# Mutating a minibinder against a Brachyspira ankyrin repeat protein

The target was an ankyrin repeat-containing protein from Brachyspira, possibly a single domain of it.

Target sequence: MKLNNKIFLFFIVFSLLFYNSAFSKSNVELVNAAENGDIKKVRELLRGGANINEQDSKGDNALIKASENGHLKVIELLVQYRCSLNLQNKDGRTAISKASENGHVNVVRLLIDAGAKVNLKDRKDKTALTYASEEKHKNVISLLKAAGGK

Starting binder, 67 residues: MYLTPYVIRRLRELQDEFARQNGLTPGTPLTDEEFDQFVEDYAEDLEYDDIEDARRWLLQFRRYLAQ

In silico complex, binder last:
């Protein structure tokens, strides 16, 4: 009787640990796959129920990492799954802010067209337009100004 | 996956580009054969392992257009 109860509790605890491990691994894999532009893996994880808006230890989500690295088709897929467009990492940076700093003009256009907020300020009180201007990304600057960027 | 206003607009743009590339009139409903080819091109471009996943998604879009 006591041994049976310990075996039963062990299975419950083991199942909970396995569930948490699988869930956590899925979230890390999505952010990493998006960073690498691996659209097949991103699609696999999203169909598997990964939390599309989960943030890593720096507060980055899949959209922020894909946008920082210019992975346009990954970003289109994330938008099809209705990712949150305006999540801010721990520095207050958004996907459009990161894409603007790195000069990814097609990503910035996509995010504006999808309805991303263009004027969210980070912890340094900077907007996407601030970063595009500091980095002298002329086409990004024009896009942001046309969308009401300040 | 969701047919938001942005996604609908993007899929219309992709279908219109498909039409132009194939000598068809943009904005005209695709025949079943033309739709099958559009599914193939879409699935290849987005690197689908199973084309039927792409087809199911684009069928939702096609049904939306038919309303």
């Amino acid at each position: 009787m006591k041994l049976n109860n310990k075996i039963f509790l062990f299975f419950i605890v083991f199942s909970l640990l396995f569930y948490n491990s699988a869930f956590s691994k899925s979230n890390v894999e999505l952010v990493n796959a998006a960073e690498n532009g691996d659209i097949k893996k991103v699609r696999e994880l999203l169909r598997g129920g990964a939390n599309i808006n989960e943030q890593d230890s720096k507060g980055d989500n899949a959209l922020i990492k894909a946008s920082e690295n210019g992975h346009l088709k990954v970003i289109e897929l994330l938008v099809q799954y209705r990712c949150s467009l305006n999540l801010q990492n721990k520095d207050g940076r958004t996907a459009i802010s990161k894409a603007s700093e790195n000069g990814h003009v097609n990503v910035v256009r996509l995010l504006i067209d999808a309805g991303a907020k263009v004027n969210l300020k980070d912890r340094k009180d900077k907007t996407a337009l601030t970063y595009a201007s500091e980095e002298k990304h002329k086409n990004v600057i024009s896009l942001l100004k046309a969308a009401g960027g300040k | 996956m969701y047919l938001t206003p942005y996604v609908i607009r993007r899929l219309r743009e992709l279908q219109d580009e498909f039409a132009r590339q194939n000598g068809l009139t943009p904005g005209t409903p695709l025949t079943d054969e033309e739709f099958d080819q559009f599914v193939e091109d879409y699935a290849e471009d987005l690197e689908y392992d199973d084309i039927e996943d792409a087809r199911r998604w684009l069928l939702q879009f096609r049904r939306y257009l038919a309303q």

The target's site was mostly helical, comprising Ile39, Lys40, Arg43 and Arg47, a stretch from Leu72 to the loop residue Arg82, and Asp113 and Ala114. All structures and mutation effects were computed by prediction, not measured. Each variant was built from, and compared with, the best design so far.

## Met1→Pro

The binder's Met1 rested against target Gln80 and Tyr81. With Met1→Pro in place, predicted binding rose, and the mutation was kept. Proline touched the same residues, so its rigid ring may have helped by steadying the terminus.

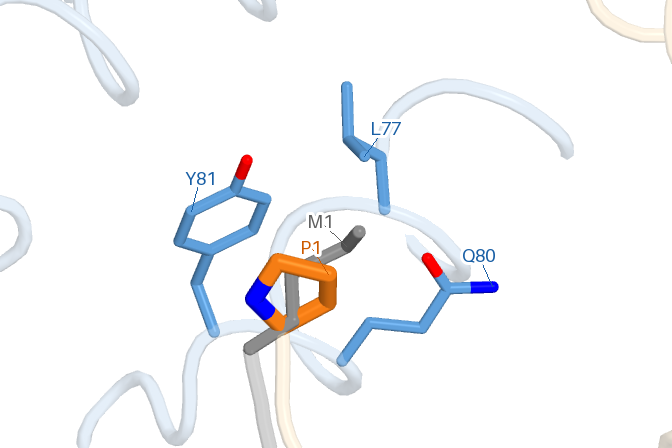
Met1→Pro beside target Leu77, Gln80 and Tyr81, with the old side chain gray, the new one orange and target residues blue. The close-ups each come from a single predicted structure, whose polar contacts are dashed; the text follows the consensus of the predictions, so the two can differ.

## Asp53→Glu and Trp57→Phe

In the binder's third helix, Asp53 formed a salt bridge with target Arg47, and Trp57 lay against target Gln80. The variant was predicted to roughly match the best design so far and was not kept. Both contacts survived, as suited mutations that preserved charge and aromatic character.

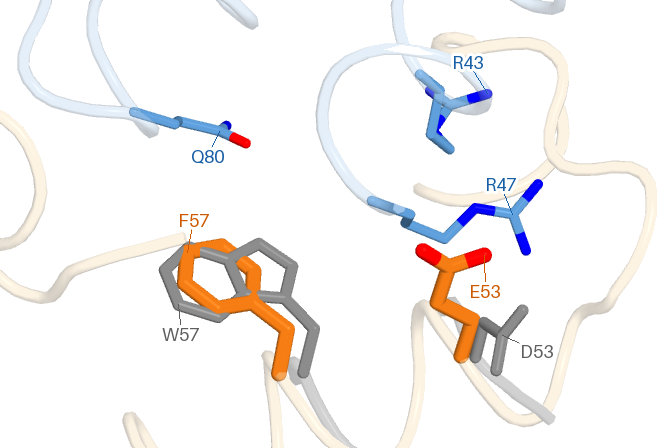
Asp53→Glu and Trp57→Phe with target Arg43, Arg47 and Gln80.

## Thr4→Val and Glu47→Ala

Both were binder loop residues: Thr4 touched target Arg82, while Glu47 touched target Ile39 and Lys40 and made a backbone hydrogen bond to target Arg43. Following the mutations, the target was predicted to be bound far less well. No reliable complex emerged. Removing an acid from this basic patch may have hurt, but neither mutation was tried alone.

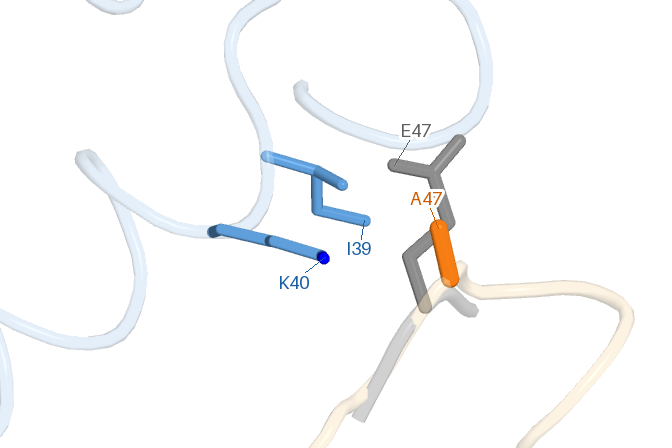
Glu47→Ala, overlaid on the earlier pose, with target Ile39 and Lys40.

## Arg10→Asp and Tyr48→Thr

Binder Arg10, in the first helix, was salt-bridged to target Glu76, and the loop residue Tyr48 leaned on target Arg43. When both mutations went in, predicted affinity fell sharply, and the binder could not be placed confidently. Aspartate might repel Glu76, and threonine offered Arg43 less surface; either could have contributed.

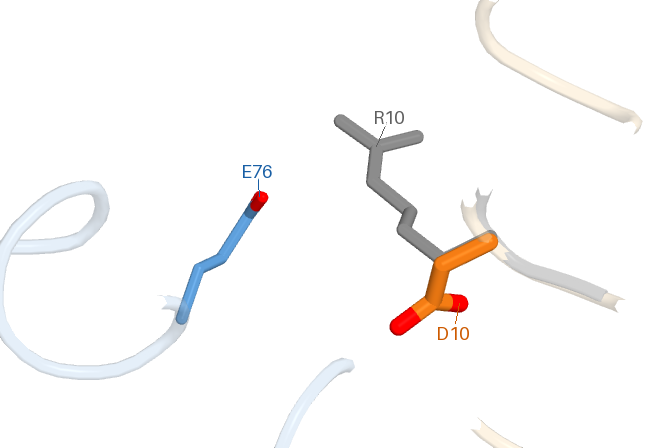
Arg10→Asp, overlaid on the earlier pose, with target Glu76.

## Arg10→Thr

This mutation alone replaced the binder's salt-bridge partner for target Glu76. Modelled affinity dropped steeply, leaving no dependable pose. Short, neutral threonine presumably lacked the reach and charge to engage that acid.

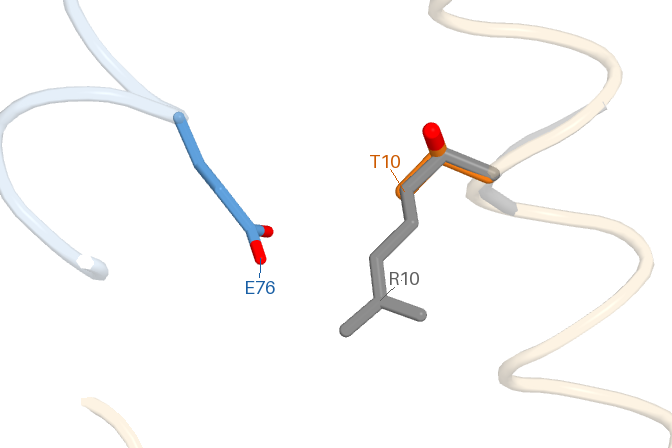
Arg10→Thr, overlaid on the earlier pose, with target Glu76.

## Arg10→Ala and Leu46→Ile

Binder Arg10 paired with target Glu76, while Leu46, in the second helix, made a backbone hydrogen bond to target Arg43. The mutations greatly reduced predicted binding, and the pose became uncertain. Losing arginine could have sufficed, leaving isoleucine's effect unknown.

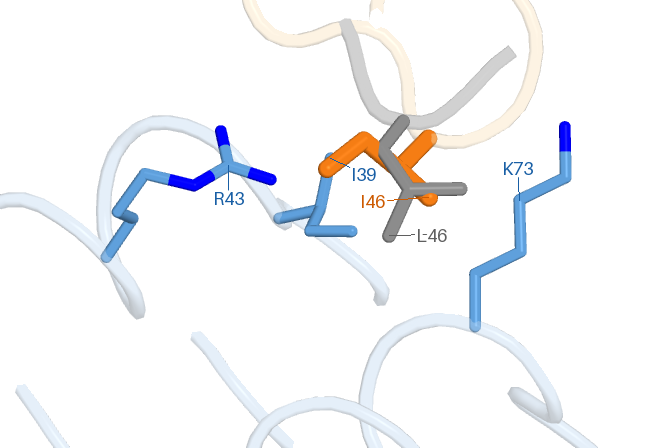
Leu46→Ile, overlaid on the earlier pose, with target Ile39, Arg43 and Lys73.

## Arg9→Leu and Tyr42→Arg

Binder Arg9 hydrogen-bonded to the backbone of target Asp113, and binder Tyr42 to target Gln80. With both mutations in place, predicted binding fell a long way, without a trustworthy complex. Leucine's side chain could not donate a hydrogen bond, though the two effects were not separated.

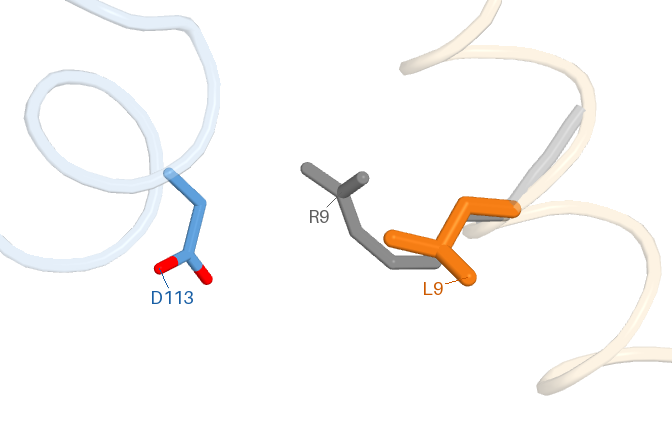
Arg9→Leu, overlaid on the earlier pose, with target Asp113.

## Tyr6→Asp, Val7→Thr and Tyr48→Trp

Binder Tyr6 covered target Val79, Leu110, Asp113 and Ala114, while Val7 touched target Gln80 and Tyr48 touched target Arg43. The best design so far was predicted to remain by far the better binder. The variant had no convincing placement. An acid on a largely nonpolar patch beside Asp113 was one possible cause among several.

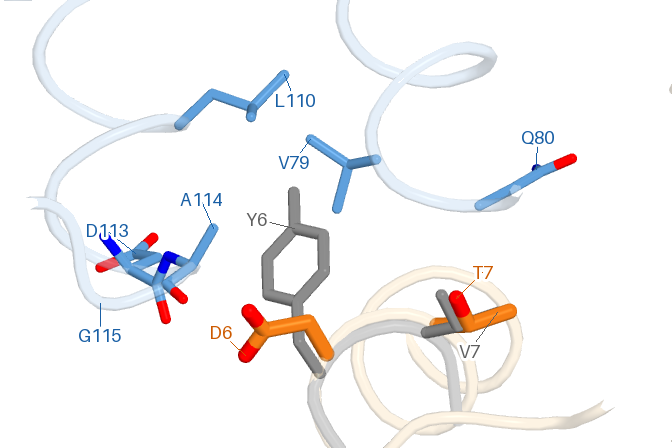
Tyr6→Asp and Val7→Thr, overlaid on the earlier pose, with target Val79, Gln80, Leu110, Asp113 and Ala114.

## Pro1→Leu

Binder Pro1 sat against target Gln80 and Tyr81. Following Pro1→Leu, the target was predicted to be bound less well. Unchanged contacts left this unexplained, although leucine, like methionine, lacked proline's rigidity.

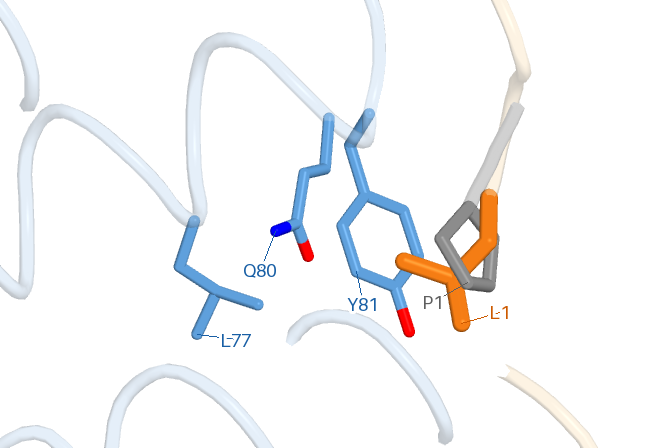
Pro1→Leu with target Leu77, Gln80 and Tyr81.

## Tyr2→Glu

Binder Tyr2 shared a backbone-to-backbone hydrogen bond with target Gln80 and touched target Tyr81 and Arg82. When glutamate went in, predicted affinity roughly held, and the mutation was not kept. The backbone bond remained, and a new salt bridge to Arg82 perhaps offset the lost Tyr81 contact.

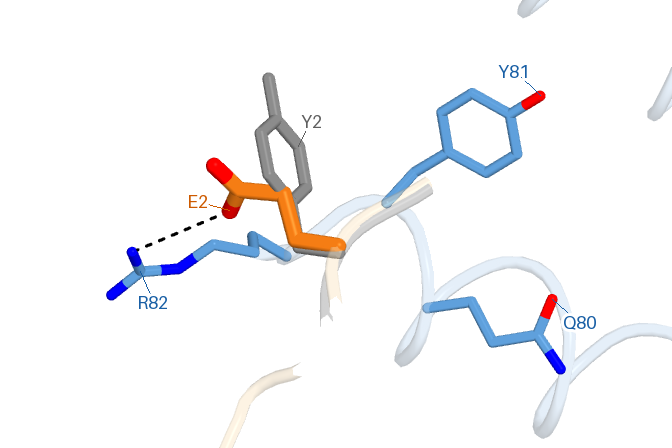
Tyr2→Glu with target Gln80, Tyr81 and Arg82.

## Tyr6→Met and Leu46→Asp

Binder Tyr6 covered the target patch around Ala114, and Leu46 bonded through its backbone to target Arg43. So modified, the binder had much lower computed affinity. Methionine retained tyrosine's contacts. Asp46 kept the backbone bond and gained a salt bridge to target Lys73, but sat near target Glu76. Hydrogen bonds from binder Tyr42 to Gln80 and from binder Asp45's backbone to Lys73 disappeared. Repulsion from Glu76 was a plausible, unisolated cause.

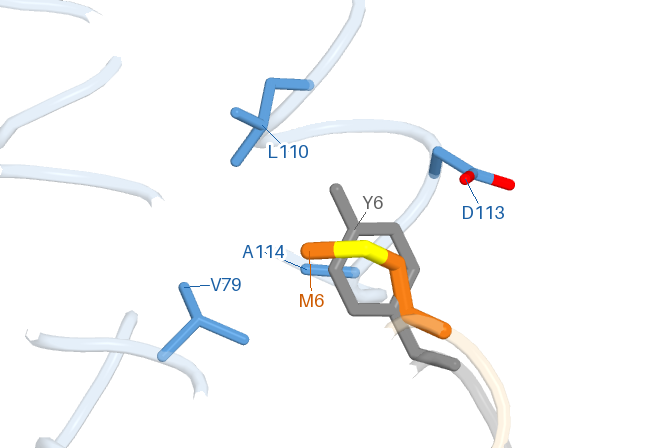
Tyr6→Met with target Val79, Leu110, Asp113 and Ala114.

## Pro1→His, Tyr2→Ser and Val7→Gln

These binder residues all contacted target Gln80; Pro1 and Tyr2 also reached target Tyr81, and Tyr2 target Arg82. The mutations cut predicted binding severely, and no pose was credible. Together, the more polar side chains may have loosened the packing there.

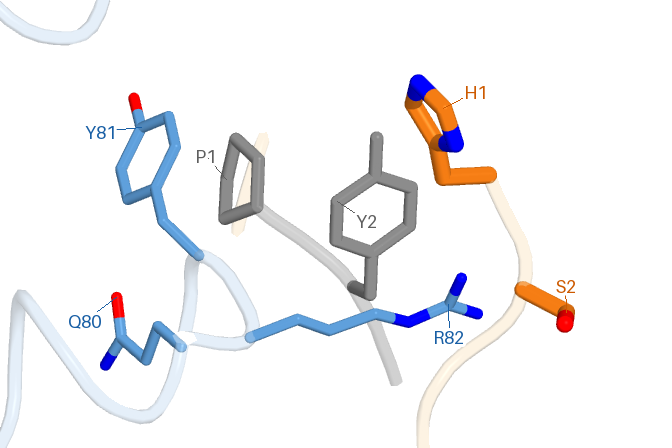
Pro1→His and Tyr2→Ser, overlaid on the earlier pose, with target Gln80, Tyr81 and Arg82.

## Tyr6→Arg

Binder Tyr6 spanned target Val79, Leu110, Asp113 and Ala114. With arginine in place, predicted binding fell. Arg6 touched only Ala114, binder Val7 picked up Val79, and binder Glu13 came near the like-charged Asp113. A long, charged side chain seemed ill suited to this mostly nonpolar patch.

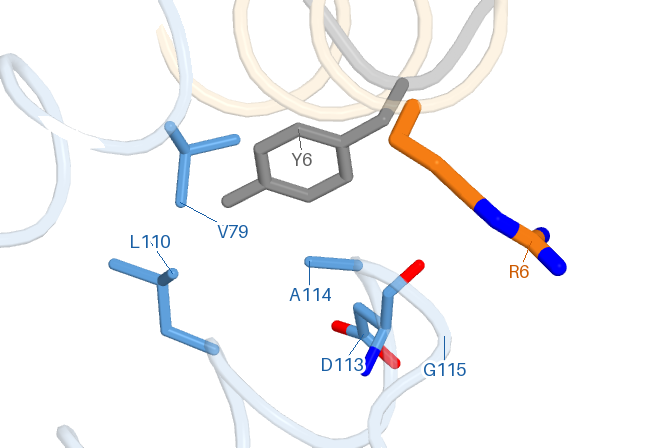
Tyr6→Arg with target Val79, Leu110, Asp113 and Ala114.

## Arg10→Met and Leu46→Ile

Binder Arg10 bridged to target Glu76, and Leu46's backbone bonded to target Arg43. The variant was predicted to fall far short of the best design so far, with no well-defined complex. Methionine offered length without charge, again suggesting the salt bridge mattered, though isoleucine could have contributed.

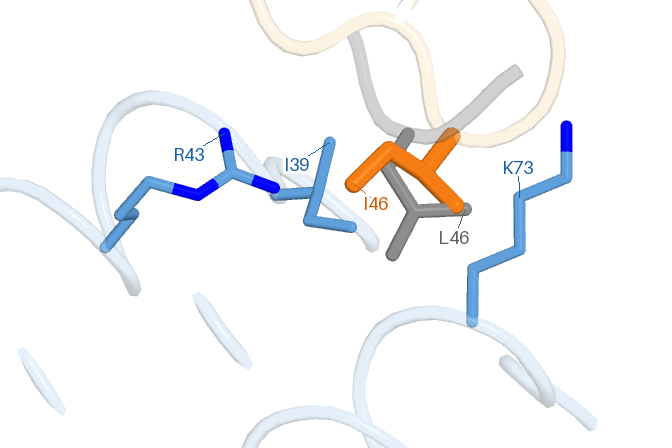
Leu46→Ile, overlaid on the earlier pose, with target Ile39, Arg43 and Lys73.

## Tyr48→Gln

Binder Tyr48 lay against target Arg43. Following this single mutation, the target was predicted to be bound far more weakly, in no reliable orientation. Tyrosine's ring probably suited arginine's flat, charged end. Tryptophan had appeared only alongside other mutations, so whether another ring would serve remained open.

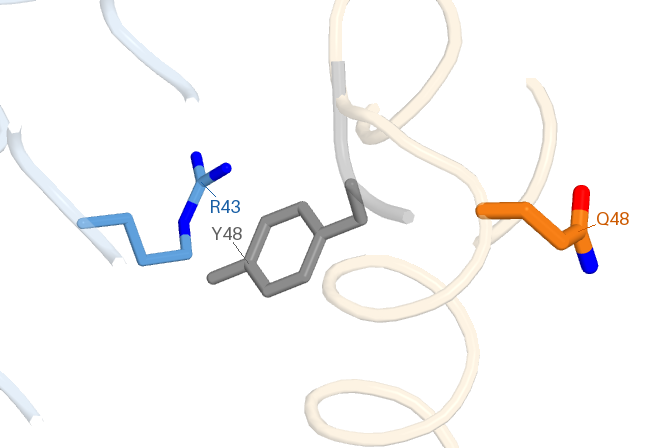
Tyr48→Gln, overlaid on the earlier pose, with target Arg43.

## Leu46→Tyr and Asp53→Glu

Binder Leu46 made its backbone bond to target Arg43, and Asp53 paired with target Arg47. When both mutations went in, predicted affinity rose, and both were kept. Those interactions persisted, while Tyr46 also packed against target Lys73 and Glu76 and hydrogen-bonded to Glu76. A neutral donor plausibly suited this mixed-charge spot, although tyrosine was never tried alone.

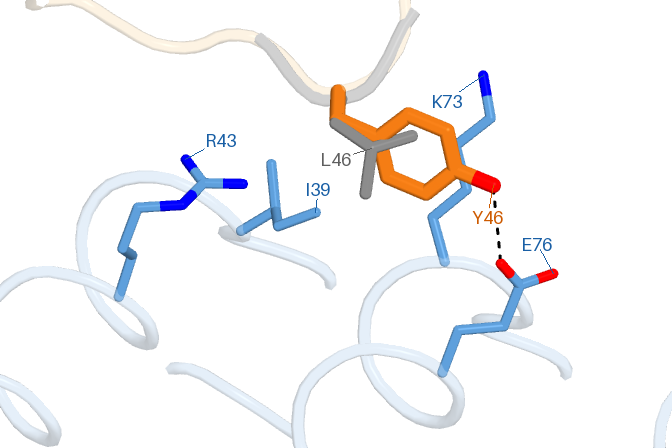
Leu46→Tyr with target Ile39, Arg43, Lys73 and Glu76.

## Tyr6→Ala and Arg9→Lys

Binder Tyr6 covered the target patch from Val79 to Ala114, and Arg9 bonded to target Asp113's backbone. With these modifications, computed affinity rose, and both were carried forward. Ala6 touched only Asp113 and Ala114, Lys9 formed a salt bridge with Asp113, and binder Val7 reached Val79. Binder Tyr2 lost target Tyr81, and binder Tyr42 its bond to target Gln80. The smaller side chain and new charge pair may have seated the helix better together.

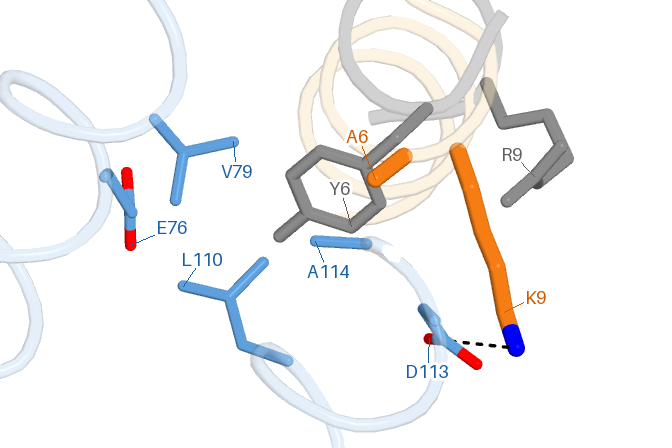
Tyr6→Ala and Arg9→Lys with target Glu76, Val79, Leu110, Asp113 and Ala114.

## Leu14→Ile, Asp41→Ser and Gln60→Arg

Binder Leu14 only grazed target Glu76, and neither Asp41 nor Gln60 contacted the target consistently. The mutations boosted predicted binding and were kept. The new residues were just as peripheral, and binder Asp45 lost its salt bridge to target Lys73, so the contacts did not explain the gain.

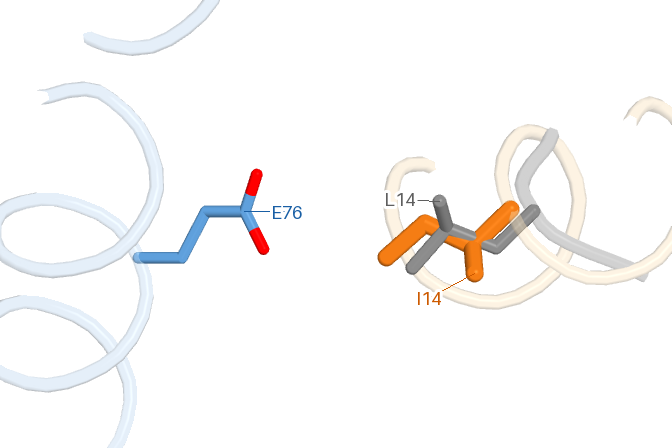
Leu14→Ile with target Glu76.

## The final design

This last variant was the best overall, with a confidently modelled interface and far better predicted binding than the start. It carried Met1→Pro, Tyr6→Ala, Arg9→Lys, Leu14→Ile, Asp41→Ser, Leu46→Tyr, Asp53→Glu and Gln60→Arg.

Final sequence: PYLTPAVIKRLREIQDEFARQNGLTPGTPLTDEEFDQFVESYAEDYEYDDIEEARRWLLRFRRYLAQ

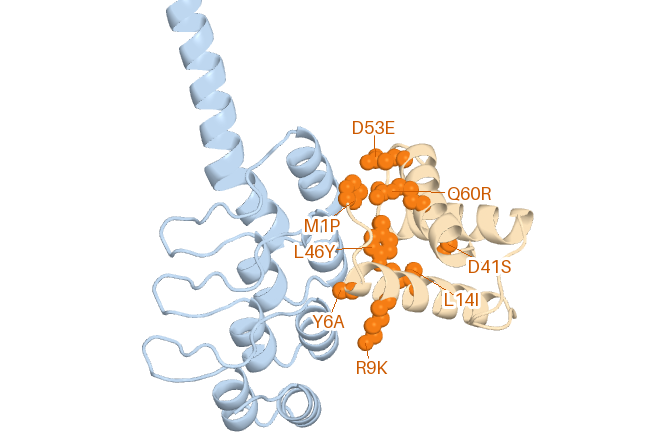
The final complex, with the target pale blue, the binder pale orange and side chains differing from the start as orange spheres.

## What the target wanted

The predictions most clearly favored binder Arg10 against target Glu76, Tyr48 against target Arg43, and Pro1 against target Gln80 and Tyr81. Position 2 accepted tyrosine or glutamate, both retaining the backbone bond to Gln80.

In combinations, they favored Ala6 with Lys9 near target Asp113, and Tyr46, which hydrogen-bonded to Glu76, with Glu53 at target Arg47. Binder Glu47 and Asp49 lay by target Lys40, while Val7 and Trp57 packed on Gln80, though their individual importance was untested.

The predictions argued against removing Arg10's positive charge, glutamine at binder position 48, arginine at 6 and leucine at 1, and less certainly against acids at 6 or 46, close to the target's own.